The target is the DNA-protecting protein DprA from Eubacteriales Family XIII. Incertae Sedis, or possibly one domain of it: MKKIIRITMESDEYPDSLREIQGSPRELYCIGDISLLKTPCAAIVGSRRYTIYGRQTALMIGKMLAGRGITVVSGMAKGIDSFAHQGALSKQEGKTIAVLGTAIGKPYPASNAALMEEIEEKGLVISEYPPDFPGSQYGFPARNRIISGLSKSVIVVEAGLKSGSLITAQIAGDQGKTVFAVPGNINSQFSIGTNLLIRDGAYPLVVVDDVIREMGVQSMNRGTFGEDQEGFPVEMDDDEKKLYSEIRQEQGISPDALSEKVELPISKINGILTVMEIKGAIMMCSGRIFLNH

The starting design is a 91-residue minibinder: MKEFKKRFLEILRKNFDKYKKDKDKFYDVVEKELKPLFDEFGEDDDNLKDFEKEVMKKIKFYFKQADFDPDYFITNMRYLIRYFLFLYIDN

The site is formed mainly by three stretches of the target: Gln22 to Glu27, the aromatic-rich Glu128 to Arg145, and Leu161 to Gln175, where a loop runs into a helix. The binder faces them with its third and fourth helices. All structures and binding outcomes here come from computation, and none has been measured. Each candidate is built from and compared with the current lead, which is initially the starting design.

What happens when the binder's fourth helix takes two substitutions, Tyr72 to Ser and Phe86 to Trp? The modelled interaction gets far weaker, and both are dropped. In the current lead, Tyr72 rests against target Gly23 and Arg26 and hydrogen-bonds to the backbone of Ser24, while Phe86 covers target Leu161 to Gly164 and Ile167. Serine may be too short and tryptophan too bulky, but the candidate cannot be placed reliably on the target, and the two effects cannot be separated.

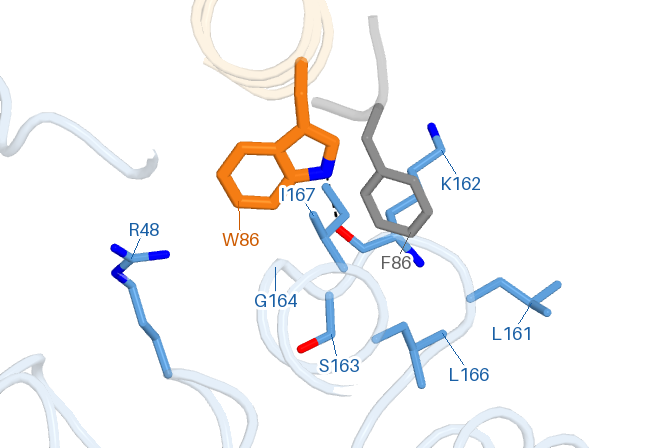
Phe86 to Trp beside target Leu161 to Gly164 and Ile167, with the old side chain in gray, the new one in orange and target residues in blue. The close-ups each come from a single predicted structure, whose polar contacts are dashed; the text follows the consensus of the predictions, so the two can differ.

How does the binder fare with Asp69 to Met in a loop and Tyr79 to Val in the fourth helix? It is a much poorer predicted binder, with no dependable docked structure, so the current lead stays. Methionine cannot reproduce the salt bridge from Asp69 to target Arg26. Valine lacks the hydroxyl and reach of Tyr79, which bonds to the backbone of target Gln22 and lies against Arg145 and Ile171. Either loss could be responsible.

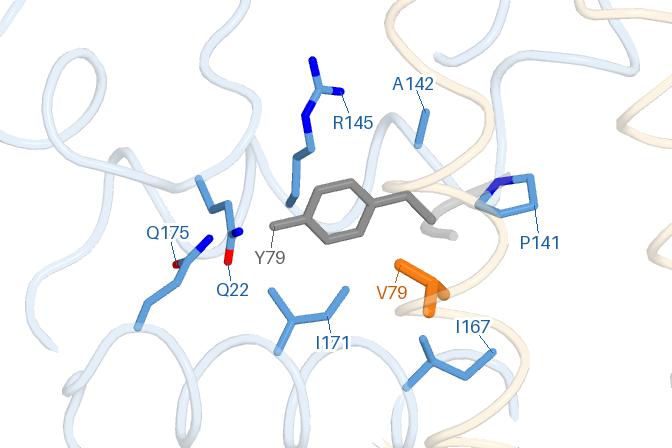
Tyr79 to Val, with target Gln22, Arg145 and Ile171.

What does Gln65 to Leu do in the binder's third helix? The calculation disfavors it, and glutamine stays. Gln65 hydrogen-bonds to target Arg26 through its own backbone, which leucine also has, so that contact does not explain the result. A hydrophobic side chain may sit poorly among the nearby charges, though this candidate's position on the target is uncertain.

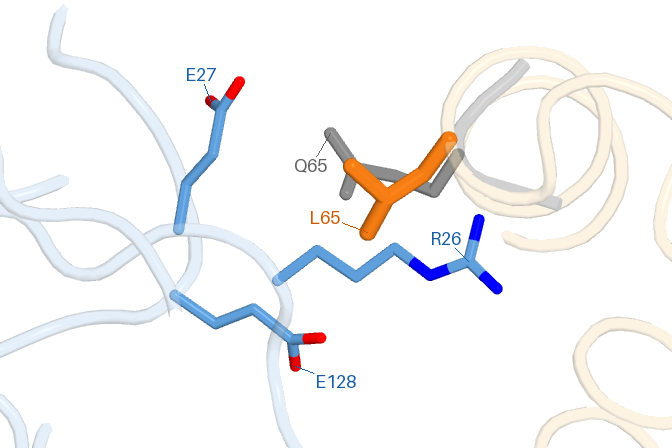
Gln65 to Leu, with target Arg26, Glu27 and Glu128.

What follows from adding a hydroxyl in the same helix, Phe61 to Tyr? Predicted binding is about the same, and the current lead is kept. The phenylalanine touches target Glu128, Tyr129, Pro130 and Phe133. Tyrosine stays against Tyr129 and Phe133 and trades the other packing for a hydrogen bond to the Glu128 backbone, while binder Leu87 picks up target Pro141. The gains and losses appear to cancel.

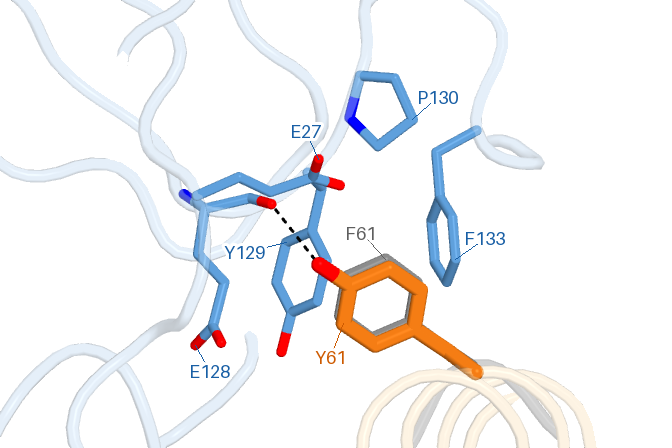
Phe61 to Tyr, with target Glu128, Tyr129, Pro130 and Phe133.

What about Phe61 to Ile, paired with Leu80 to Met in the binder's fourth helix? The predicted effect is strongly negative, and neither is retained. No reliable complex emerges to show why. Branched isoleucine may be a poor stand-in for the flat ring that both phenylalanine and tyrosine offer target Tyr129 and Phe133. However, Leu80 contacts target Phe140 in the current lead, and replacing it could also contribute.

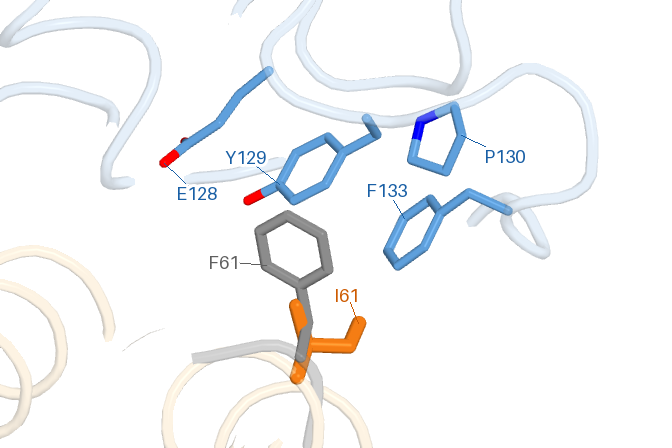
Phe61 to Ile, with target Glu128, Tyr129, Pro130 and Phe133.

How does the binder respond to a positive charge, Gln65 to Arg? The modelled interaction is essentially unchanged, so the substitution is not adopted. Arginine keeps the backbone hydrogen bond to target Arg26 and adds a salt bridge to Glu27. Elsewhere, binder Thr75 meets target Gly23, but binder Tyr72 loses its bond to target Ser24. Taken with the leucine result, this suggests that position 65 suits a polar side chain, charged or not.

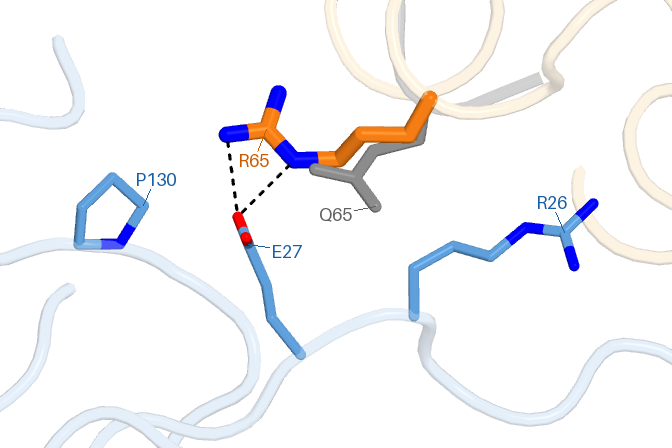
Gln65 to Arg, with target Arg26, Glu27 and Pro130.

What comes of removing a charge from the binder's third helix, Asp50 to Asn? This candidate is a better predicted binder and becomes the current lead. Aspartate only grazes target Tyr138, whereas asparagine settles against it, perhaps because a neutral amide is easier to shield from water than a carboxylate. Binder Asn76 also gains contact with target Gly23. The salt bridge from binder Asp69 to target Arg26 disappears, which suggests that it is dispensable.

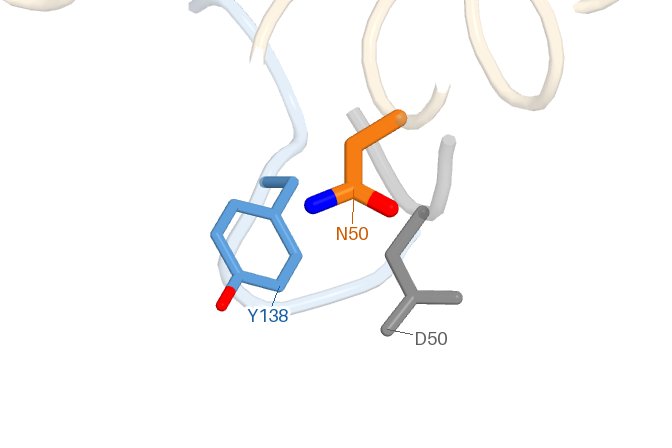
Asp50 to Asn, with target Tyr138.

With Asn50 in place, what does Asn76 to Tyr do in the binder's fourth helix? The calculation heavily disfavors it, and asparagine remains. The compact Asn76 fits against target Gly23 and hydrogen-bonds to Arg145. A large ring probably crowds that space and disrupts the bond, although there is no trustworthy bound structure to confirm this.

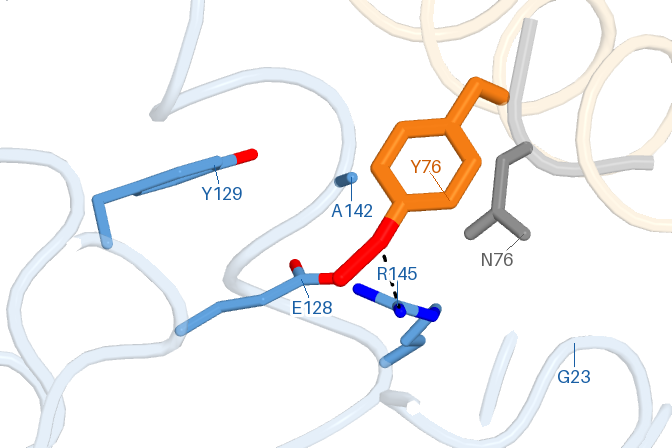
Asn76 to Tyr, with target Gly23, Ala142 and Arg145.

What is the effect of Lys57 to Trp in the binder's third helix? The predicted effect is neutral, and lysine is kept. Lys57 leans on target Pro134 and hydrogen-bonds to its backbone, while tryptophan keeps only the packing. Its broad ring may make up for the missing bond, but it reaches no new partner.

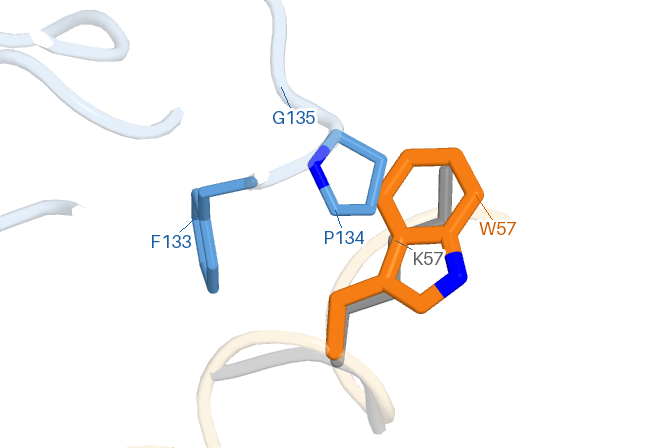
Lys57 to Trp, with target Phe133, Pro134 and Gly135.

What if the binder's fourth helix exchanges two rings for aliphatic groups, Phe84 to Leu and Tyr88 to Ile? The modelled interaction gets weaker, so the pair is set aside. Both rings touch target Phe140, and neither replacement keeps a consistent contact with the target. Binder Lys58 now reaches Phe140 and Lys57 bonds to the backbone of target Gly135, but binder Asn76 slips off target Gly23. Lost aromatic packing is a likely cause, with each position's share unknown.

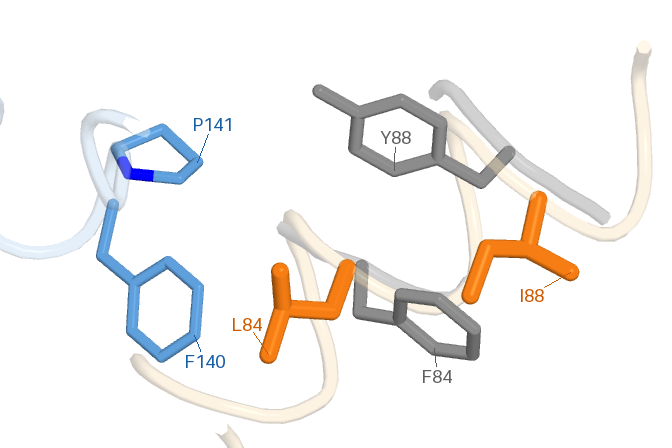
Phe84 to Leu and Tyr88 to Ile, with target Phe140 and Pro141.

How do Lys58 to Tyr in the binder's third helix and Leu87 to Glu in its fourth perform together? The calculation favors this candidate, and both substitutions join Asn50 in the current lead. Lys58 touches only target Tyr129 and Phe133. Tyrosine keeps those, extends to Gly135, Tyr138 and Gly139, and hydrogen-bonds to the backbone of Ser136, Tyr138 and Gly139. Where Leu87 lies against target Ser163 and Gly164, glutamate stays on Gly164 and bonds to its backbone.

Nearby, binder Tyr83 gains packing and a hydrogen bond with target Thr168, while binder Arg82 loses a salt bridge to target Asp174. Both new side chains supply polar partners for the target's loop backbone, so this candidate alone cannot assign the credit.

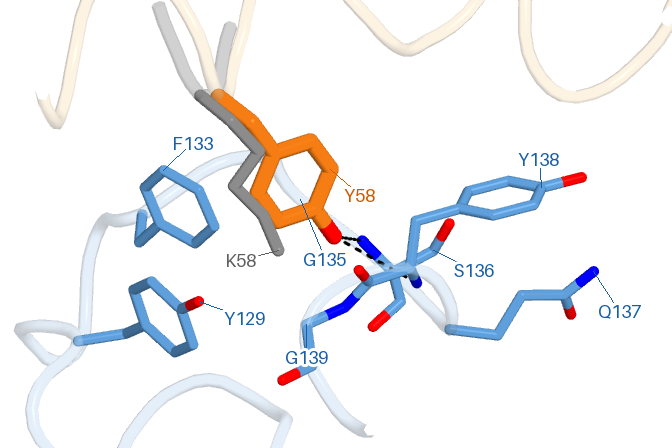
Lys58 to Tyr, with target Tyr129, Phe133 and Gly135 to Gly139.

What results from Arg82 to Trp in the binder's fourth helix? It gives a poorer predicted binder, and arginine stays. Arg82 lies along target Ile167 and hydrogen-bonds to Gln170. Tryptophan touches both, plus Ile171, but makes no such bond. Farther away, binder Phe51, Glu54 and Tyr58 each lose an interaction with target Tyr138, as new contacts form with target Ser136 and Phe140. The extra packing seems not to repay the lost bond and the shift.

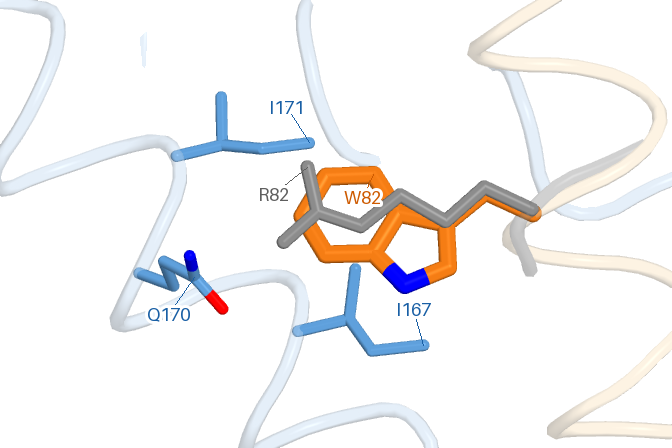
Arg82 to Trp, with target Ile167, Gln170 and Ile171.

Where does Tyr58 to Leu leave the binder? The predicted effect is negative, and tyrosine is retained. Leucine touches target Phe133, Ser136 and Tyr138, but misses Tyr129 and makes none of the tyrosine's hydrogen bonds to the target backbone. Among other rearrangements, binder Tyr83 loses packing against target Thr168. Since both lysine and leucine appear in less favored designs, tyrosine's combination of ring and hydroxyl probably matters here.

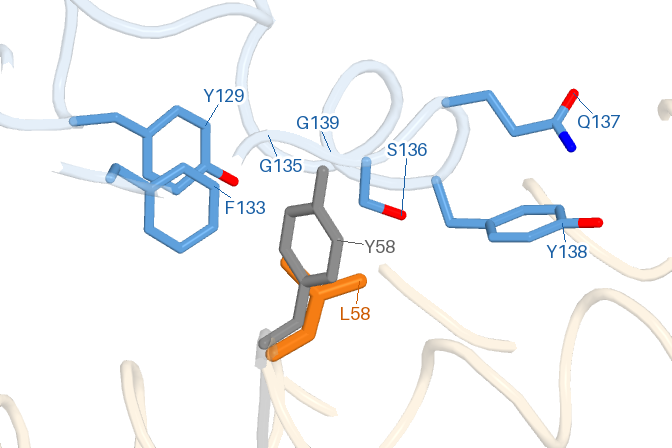
Tyr58 to Leu, with target Tyr129, Phe133 and Gly135 to Gly139.

What does the binder make of Glu87 to Met? Modelled binding holds about level, and the current lead stands. Methionine keeps the contact with target Gly164 without glutamate's backbone hydrogen bond, and binder Tyr58 and Arg82 give up some contacts. The charge and bond at position 87 therefore look unnecessary. This points toward Tyr58 as the main source of the earlier gain, though neither substitution is tried alone against the original residue.

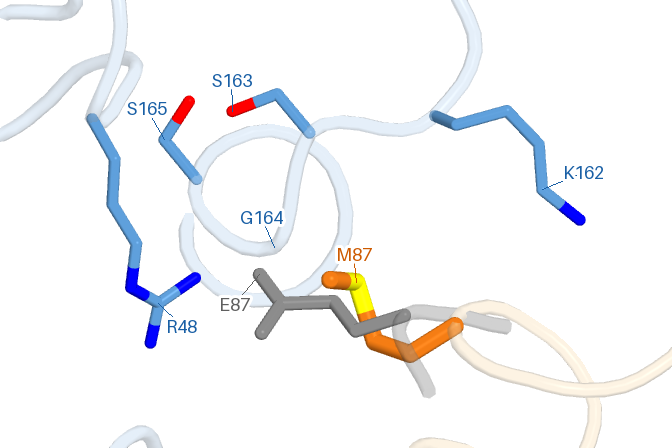
Glu87 to Met, with target Arg48 and Lys162 to Ser165.

The best design overall carries Asp50 to Asn, Lys58 to Tyr and Leu87 to Glu. It is a far better predicted binder than the start, with a confidently modelled interface: MKEFKKRFLEILRKNFDKYKKDKDKFYDVVEKELKPLFDEFGEDDDNLKNFEKEVMKYIKFYFKQADFDPDYFITNMRYLIRYFLFEYIDN

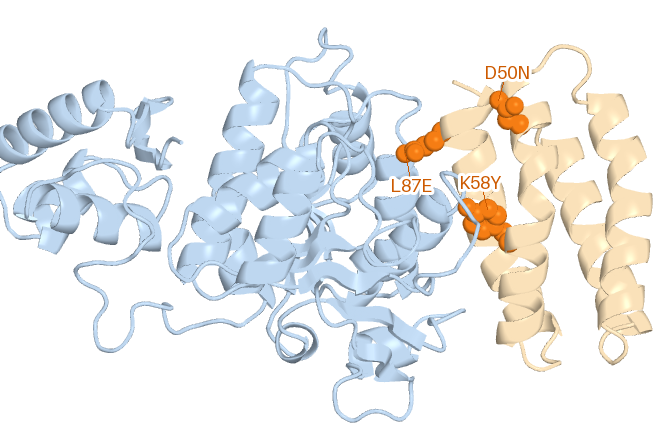
The whole final complex, with the target in pale blue, the binder in pale orange and the side chains that differ from the start as orange spheres.

Against this target, the predictions favor aromatic side chains lying along the loops, supported by well-placed hydrogen bonds. On the binder's third helix, that means tyrosine at 58 to engage the target backbone around Ser136 to Gly139, and phenylalanine or tyrosine at 61 against target Tyr129 and Phe133. They also prefer neutral asparagine to aspartate at binder position 50, and a polar residue at 65. On the fourth helix, they favor compact Asn76 facing target Arg145 and hydrogen-bonding Arg82 facing target Gln170, while Tyr83, never varied, sits against the target helix at Ile167 and Thr168.

The binder's Tyr72, Tyr79, Phe84, Phe86 and Tyr88 seem worth keeping, although that evidence comes only from paired substitutions. Positions 57 and 87 tolerate the alternatives tried. The calculations argue against replacing interface rings with smaller side chains, putting leucine at 65, and exchanging the hydrogen bonds at 76 or 82 for aromatic bulk.